# Design review: a nanobody against a Cupriavidus ArsR family regulator

The nanobody covers a mostly helical surface of an ArsR family transcriptional regulator from Cupriavidus. Leucines and alanines form a nonpolar patch there, bordered by glutamines and acidic side chains. All structures and binding outcomes described here are computed predictions, and none comes from an experiment.

Target sequence: MADDDNQSDDSNRNEDADDDLDPVLGAILQTLWDHTRSVAAQPEAAAKDLSLARLSKRASVQMSVLRRMLTQLSEADLVVTAMEEDGRGTARLTEEGEALCGQLFGEGEEGQDNQTVH

Starting nanobody: QWQLVESGGGLVQAGGSLRLSCTASGFTISNFFLGWYRQTAGNEREWVALINTDGDSTYADSVKGRFTISRDNAKNTVYLQMNSLKPEDTAVYYCTARDLSLRRLLRKYWGQGTPVTVSS

Backbone model:
């Protein structure tokens, strides 16, 4: 009796070995992280909040999906969302969100920390 | 089931030190980001510190230089060493654990809290 001499190459292609961020979640977090860093480089700009319209465009995420993800991220203490006077929304990373993104995406010279979702 | 249990809280005078411990049961911390939060009465919880699986730590500005987070995976425990304590550090301190898995990154496990009072 053969004990698993399956020649199938597919038995060893394990999708569960992917430990990277969910692509949509990663795109949102990366976009917010990039914005946070750009604001830090321009102290006079002072706008840490990023409009949902701009976030949606930069992350390439539909608004309905973005809103659901932002709700989950807010419940996870990683983002703060707010409604502005003109009826548009904004988002920014919390202090924990910034710390987590710094650990995930890096600020240094590591190639591993700059993994882009595809 | 899964539990995080804090200990080491108490009453201390300003300028003093305390070391908080948080031991996990029901899971091993080695693949988790660990953290500490604190909460004063009538306010939202405030993030304090984060330590990743490699032991790299990040701190809130309000505690940087005074607090140190560390982990001992063999003892399944995370620590918060709090030095140069101030009355505004008075709070209930909670440890947290967050799974590295992307889909579970949004889920955060909480301890029950340990109270710290810093008197003048």
């Amino acid at each position: 009796m053969a004990d698993d001499d399956n020649q199938s190459d597919d038995s060893n292609r394990n999708e569960d070995a992917d430990d990277d961020l969910d692509p949509v979640l990663g795109a949102i977090l990366q976009t917010l992280w990039d914005h946070t860093r750009s604001v830090a480089a321009q102290p006079e700009a002072a706008a840490k909040d990023l409009s949902l319209a701009r976030l949606s465009k930069r992350a390439s995420v539909q608004m309905s999906v973005l809103r659901r993800m932002l709700t989950q991220l807010s419940e996870a203490d990683l983002v703060v969302t707010a409604m502005e006077e003109d009826g548009r929304g904004t988002a920014r990373l919390t202090e924990e969100g910034e710390a987590l993104c710094g650990q995930l995406f890096g600020e240094g010279e590591e190639g591993q920390d700059n993994q882009t979702v595809h | 089931q899964w539990q995080l249990v804090e200990s080491g809280g108490g009453l201390v005078q300003a300028g003093g030190s305390l070391r908080l411990s948080c031991t996990a049961s029901g899971f091993t911390i080695s693949n988790f980001f660990l953290g500490w939060y604190r909460q004063t009465a009538g306010n939202e919880r405030e993030w304090v510190a984060l330590i990743n699986t490699d032991g790299d730590s990040t701190y809130a500005d309000s505690v940087k230089g005074r607090f140190t987070i560390s982990r001992d995976n063999a003892k399944n425990t995370v620590y918060l060493q709090m030095n140069s304590l101030k009355p505004e550090d008075t709070a209930v301190y909670y440890c947290t654990a967050r799974d590295l898995s992307l889909r579970r990154l949004l889920r955060k496990y909480w301890g029950q809290g340990t109270p710290v009072t810093v008197s003048s």

Numbering is sequential along each chain and follows no antibody scheme.

In the starting design, the first lead, binder F33, Y37, W47, L50, N52 and T58 lie along the target helix carrying E95, E96, A99, L100 and Q103. In CDR3, binder R98 and K108 form salt bridges with target E96, and K108 also pairs with target D77. Binder L102 rests on the target's D20 to D22 loop, while binder L106 sits against target L25, Q72, L73 and A76.

## Variant 1: F to W at position 33, L to H at position 50, L to S at position 102

With these edits the modelled interaction gets weaker. Binder W33 adds a contact with target A99, H50 trades target L100 for E96, and S102 gives up the leucine's packing on target D20, L21 and D22. Replacing two leucines with polar residues may cost nonpolar burial, though no edit is isolated.

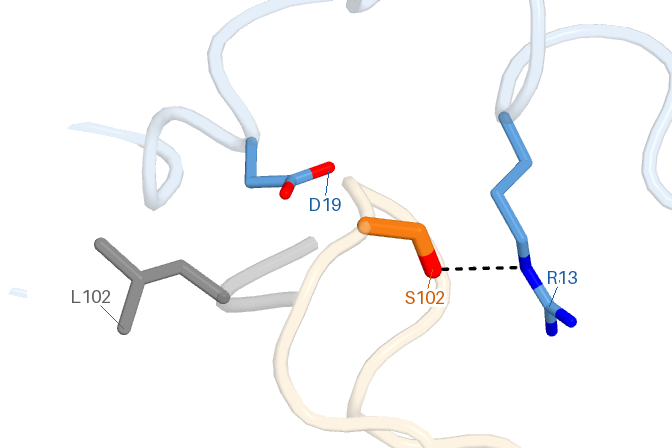
L to S at position 102 near target R13 and D19, with the old binder laid onto the new pose, the old side chain gray, the new one orange and target residues blue. The close-ups each come from a single predicted structure, whose polar contacts are dashed; only those that persist from model to model count as bonds in the text.

## Variant 2: D to G at position 54, S to A at position 57, L to R at position 102

This combination outperforms the start in silico and becomes the current lead. Binder positions 54 and 57 have little or no target contact before or after, and R102 only grazes target D20 and D22 where leucine packed. The contacts do not explain the gain, although a more positive binder may suit this acidic target.

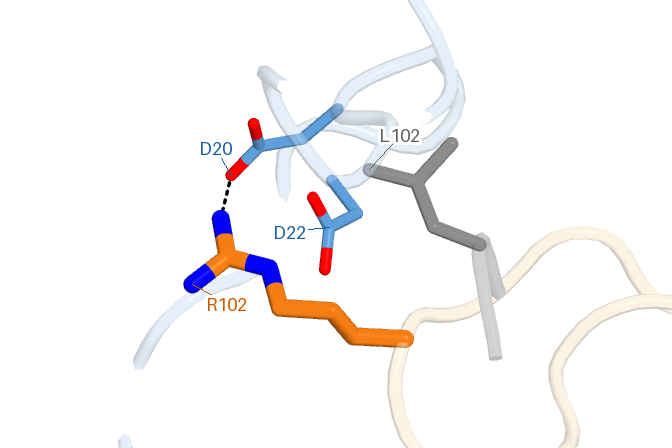
L to R at position 102, beside target D20 and D22.

## Variant 3: N to D at position 31, L to R at position 100, K to N at position 108

The predicted effect of this trio is negative. Binder R100 loses the leucine's packing against target L100 and L104, and binder N108 loses the lysine's salt bridges to target D77 and E96. Either loss could matter. The pose moves, and binder position 31 still has no stable contact.

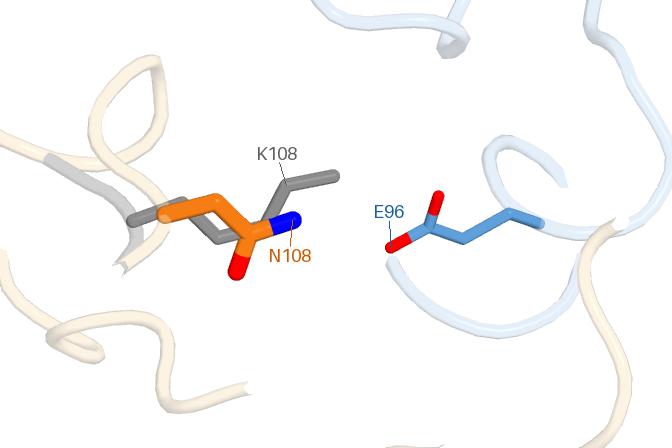
K to N at position 108, with target E96.

## Variant 4: T to S at position 28, T to P at position 53, S to T at position 101

Together these edits are predicted to be harmless, and the current lead stays. The binder settles differently, but none of the three positions holds a lasting target contact in either design.

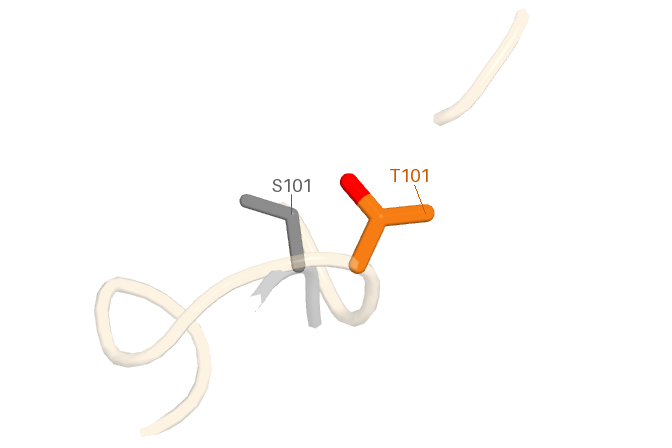
S to T at position 101, with no target residue near enough to draw.

## Variant 5: T to S at position 58

Serine here is predicted to be tolerated, without a gain to carry forward. Despite a change in pose, it lies against target A99 and hydrogen bonds to target Q103 as threonine does, suggesting that the methyl group is dispensable.

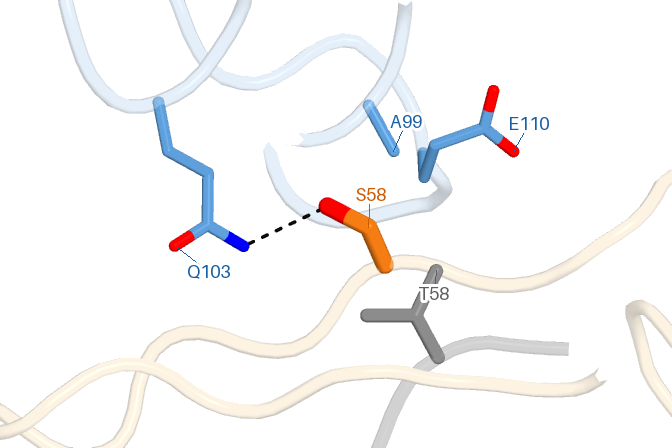
T to S at position 58, with target A99, Q103 and E110.

## Variant 6: N to G at position 31, N to D at position 52, A to T at position 57

This set underperforms the current lead in silico. Binder N52 packs against and hydrogen bonds to target Q103, whereas D52 hardly reaches it. Binder G31 and T57 make no stable contact, and in the altered pose binder L100 leaves target L104. The lost bond and added negative charge are plausible causes.

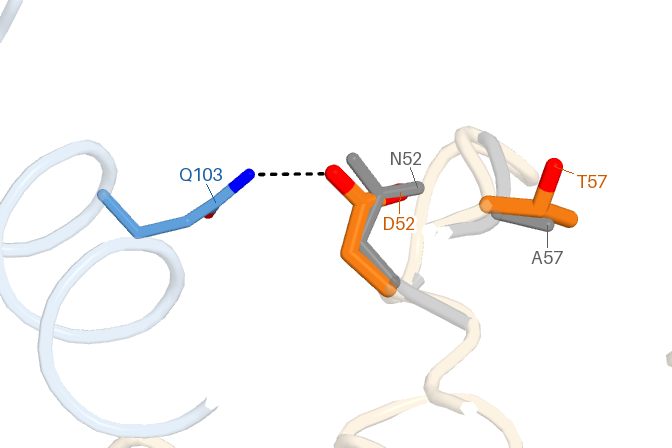
N to D at position 52 and A to T at position 57, with target Q103.

## Variant 7: R to T at position 102

Threonine leaves the modelled interaction about as strong as before and is not kept. It packs against target D22, which arginine only brushes. As the pose adjusts, binder L105 meets target L100 and binder L100 leaves target L104. A positive charge at position 102 therefore seems unnecessary in this design.

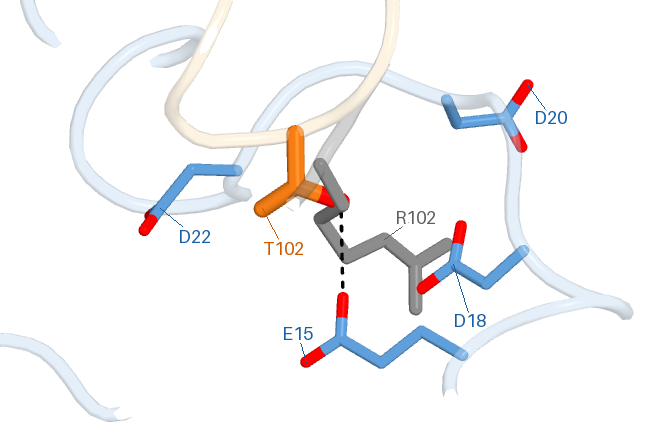
R to T at position 102, among target E15, D18, D20 and D22.

## Variant 8: S to T at position 101

Alone, this edit is predicted to be harmful. Serine has no lasting contact, and threonine merely skims target N14. The changed pose brings binder D61 near the like charge of target E95, but that also happens without penalty in variants 5 and 7, so the contacts leave the result unexplained.

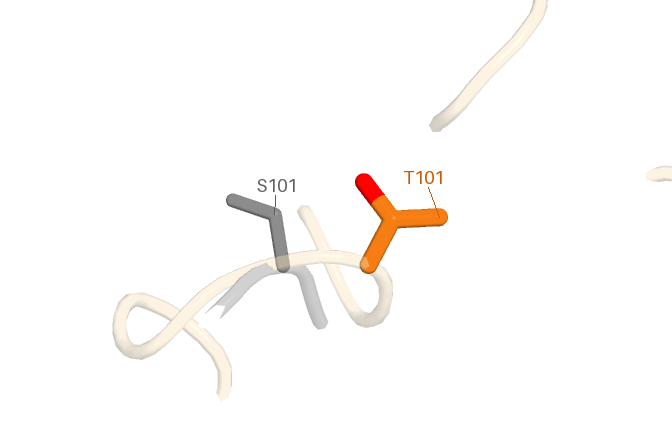
S to T at position 101, with no target residue within drawing range.

## Variant 9: S to T at position 101, L to G at position 105, L to A at position 106

The modelled interaction gets stronger, and all three edits enter the current lead. Binder T101 now packs against target D19 and D20, while G105 largely gives up the leucine's contact with target L25. Binder A106 stays against target Q72 and L73 and adds a backbone hydrogen bond to Q72.

In the new pose, binder L100 exchanges target L104 for L21 and forms a backbone-to-backbone hydrogen bond with target D22. Trimming two leucines may let CDR3 reseat against the target's acidic loop. The credit belongs to the combination, which includes an edit that is unfavorable alone.

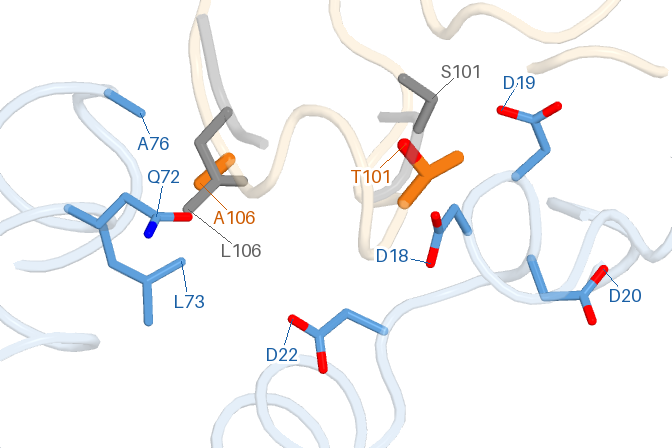
L to A at position 106 and S to T at position 101, with target residues including D19, D20, Q72 and L73.

## Variant 10: R to L at position 98

Leucine is predicted to be advantageous and joins the current lead. The arginine's salt bridge with target E96 and hydrogen bond to the backbone of target A76 disappear, while leucine keeps contact with target L78 and adds target L100. Nonpolar packing between these leucines appears to be worth more than the polar bonds, perhaps because burying arginine is costly and binder K108 already pairs with target E96.

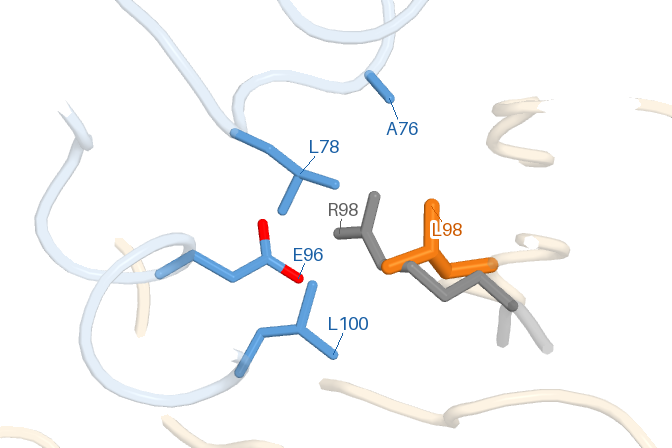
R to L at position 98, among target A76, L78, E96 and L100.

## Variant 11: T to W at position 58

Tryptophan is predicted to be severely damaging. It lies against target A99 and Q103 but lacks the threonine's hydrogen bond to Q103. The backbone bonds from binder L50 and D56 to that glutamine also go, although binder N52 gains a hydrogen bond to it. The bulky ring probably disrupts a closely fitted polar network.

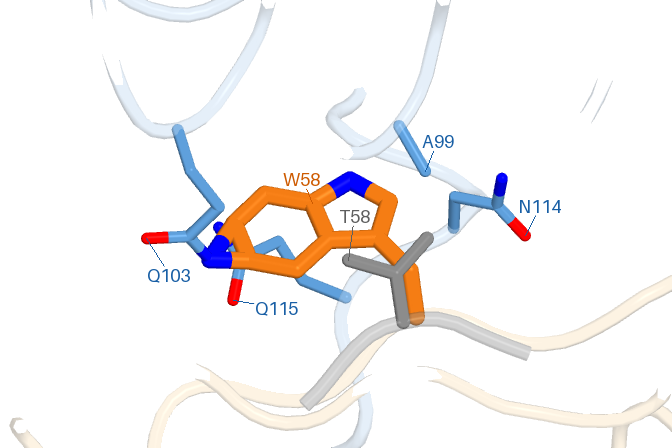
T to W at position 58, with target A99, Q103, N114 and Q115.

## Variant 12: A to H at position 57, T to K at position 101, A to M at position 106

The predicted effect is neutral, so the current lead stands. Binder H57 still only grazes target Q103, and K101 keeps the contact with target D19. Binder M106 adds target A76 but loses the backbone bond to target Q72. With the shift in pose, binder L100 loses its bond to target D22 while CDR2 gains contacts with target Q103, so gains and losses may cancel.

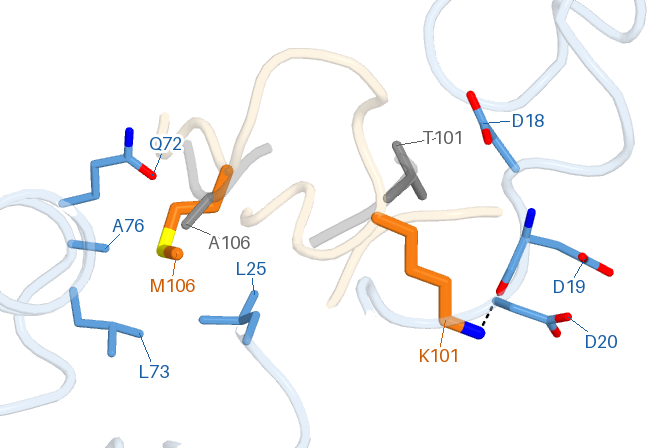
A to M at position 106 and T to K at position 101, with target residues including D19, L25, Q72 and A76.

## Variant 13: T to S at position 58

On this newer background, serine again roughly matches the current lead in silico and is not adopted. Packing on target A99 and the backbone bond from binder L50 to target Q103 are lost, but serine keeps its own bond to Q103. Set beside tryptophan, this suggests that a small hydroxyl side chain is what fits.

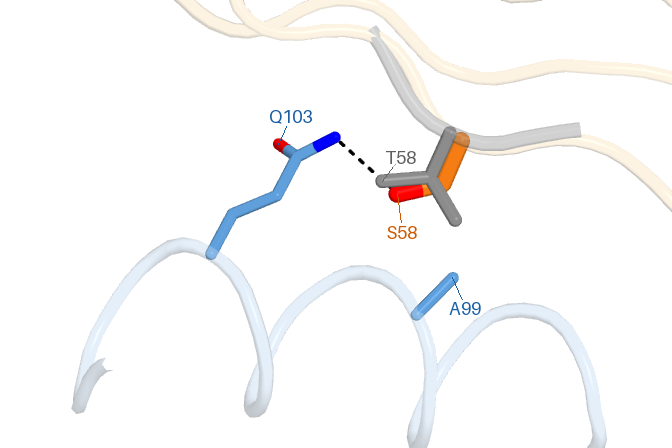
T to S at position 58, beside target A99 and Q103.

## Variant 14: R to L at position 104

This edit is predicted to be tolerated, leaving the current lead in place. Arginine has no stable contact, and leucine only brushes target D22, M69 and Q72. The binder repositions and sheds CDR3 contacts with target D19, D22 and L73; why this costs so little is unclear.

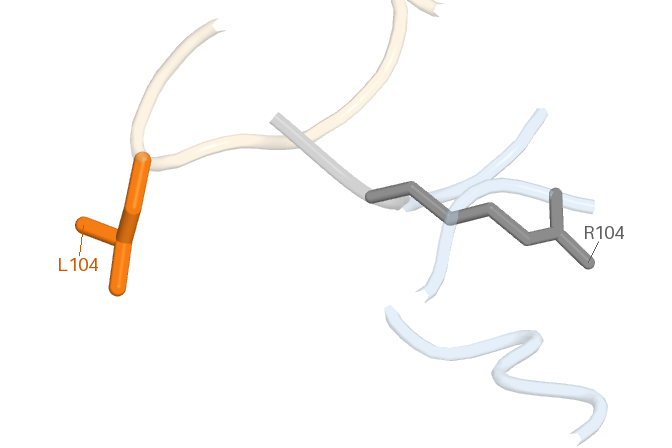
R to L at position 104, with no target residue close enough to show.

## Variant 15: N to Y at position 31, L to Y at position 50, A to Y at position 106

With three tyrosines the modelled interaction gets much weaker, and the binder cannot be placed reliably. In the current lead, binder N31 hydrogen bonds to target D19, L50 covers target A99, L100 and Q103, and A106 fits against target L25, Q72 and L73. Large rings may overcrowd any of these sites.

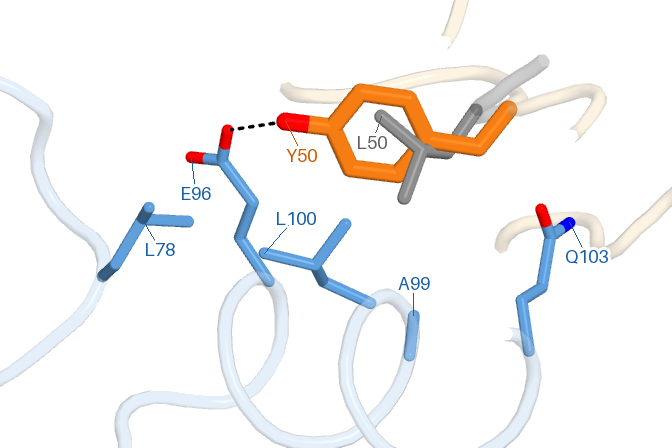
L to Y at position 50, with target L78, E96, A99, L100 and Q103.

## Variant 16: I to H at position 51, A to V at position 106, K to N at position 108

Here the predicted effect is strongly negative. Binder N108 still touches target A76 but loses the bond to its backbone and the salt bridges to target D77 and E96. Binder V106 loses target L73 and the backbone bond to target Q72, and H51 drops a marginal contact with target Q103. The missing charge pairing is a likely contributor.

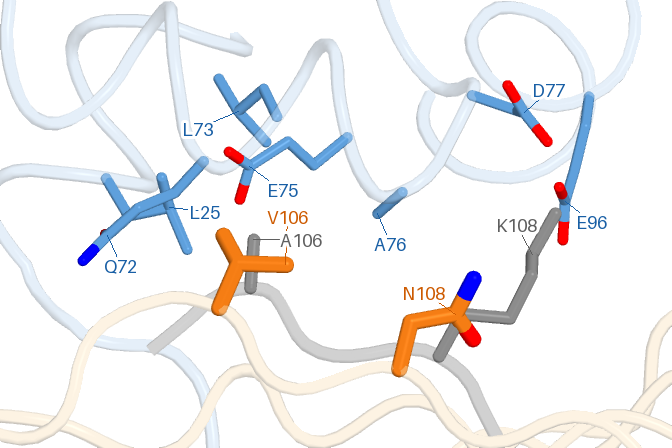
A to V at position 106 and K to N at position 108, with target residues including Q72, L73, D77 and E96.

## Variant 17: T to N at position 101, A to S at position 106, K to N at position 108

This variant underperforms in silico by a wide margin and yields no trustworthy pose. In the current lead, binder T101 meets target D19, A106 sits in a partly nonpolar site, and K108 bridges target D77 and E96. Every variant with N108 fares worse, which points to the lysine, although that edit never appears alone.

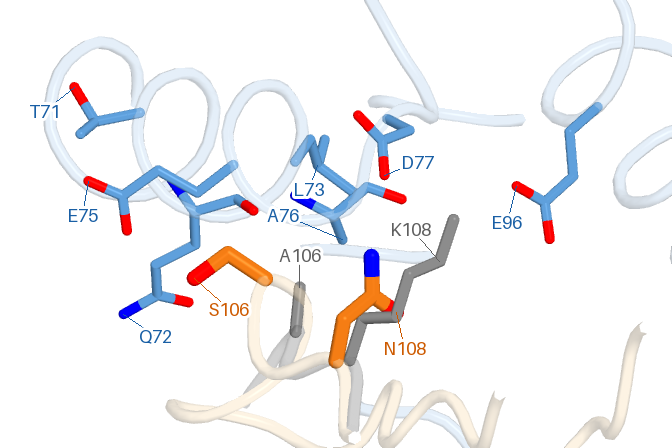
K to N at position 108 and A to S at position 106, laid onto the earlier pose near target Q72, A76, D77 and E96.

## Variant 18: F to S at position 33, N to S at position 52, L to R at position 100

These edits are predicted to be very harmful, and the resulting complex is too uncertain to read. They remove the side chains that pack binder F33 on target L100 and L104, binder N52 on target Q103, and binder L100 on target L21 and L100. Loss of hydrophobic cover is a reasonable explanation.

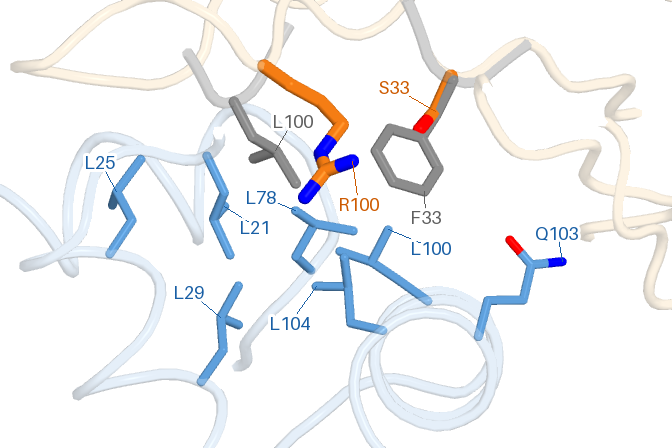
L to R at position 100 and F to S at position 33, laid onto the earlier pose near target L21, L100, Q103 and L104.

## The final design and what the target favors

The best design is variant 10, which far outperforms the start in silico and has a confidently predicted interface. It carries the edits of variants 2, 9 and 10, giving binder G54, A57, L98, T101, R102, G105 and A106.

Final nanobody: QWQLVESGGGLVQAGGSLRLSCTASGFTISNFFLGWYRQTAGNEREWVALINTGGDATYADSVKGRFTISRDNAKNTVYLQMNSLKPEDTAVYYCTALDLTRRRGARKYWGQGTPVTVSS

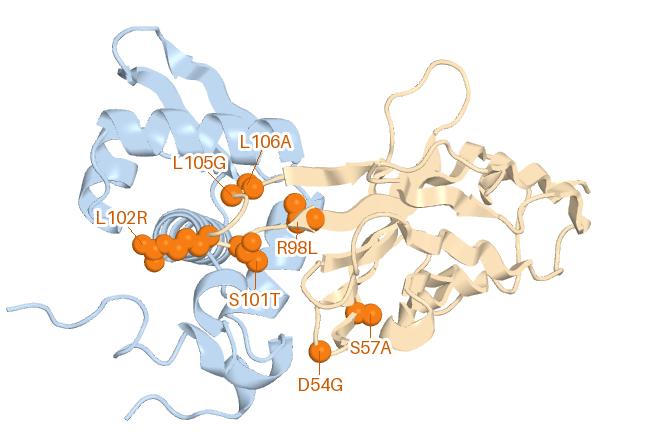
The whole final complex, with the target pale blue, the binder pale orange and side chains that differ from the start as orange spheres.

The predictions favor hydrophobic side chains around target L100, supplied by binder F33, L50, L98 and L100. Of these, only L98 is supported by an isolated edit. Binder Y37 and W47, never varied, line the same target helix near E96.

Around that core, they favor lysine at binder position 108 for target D77 and E96, and threonine or serine at 58 with asparagine at 52 for target Q103. In CDR3, small residues at 105 and 106 are favored together with T101, though methionine at 106 is tolerated in one combination. Binder N31, T101, R102 and R103 meet the target's acidic stretch from D18 to D22, and positions 102 and 104 show some latitude.

The predictions argue directly against tryptophan at binder position 58. On the less certain evidence of combined edits, they also argue against removing the charge at 108, placing an acid at 52, introducing tyrosines together at 31, 50 and 106, and putting polar or charged side chains at 33, 50 or 100.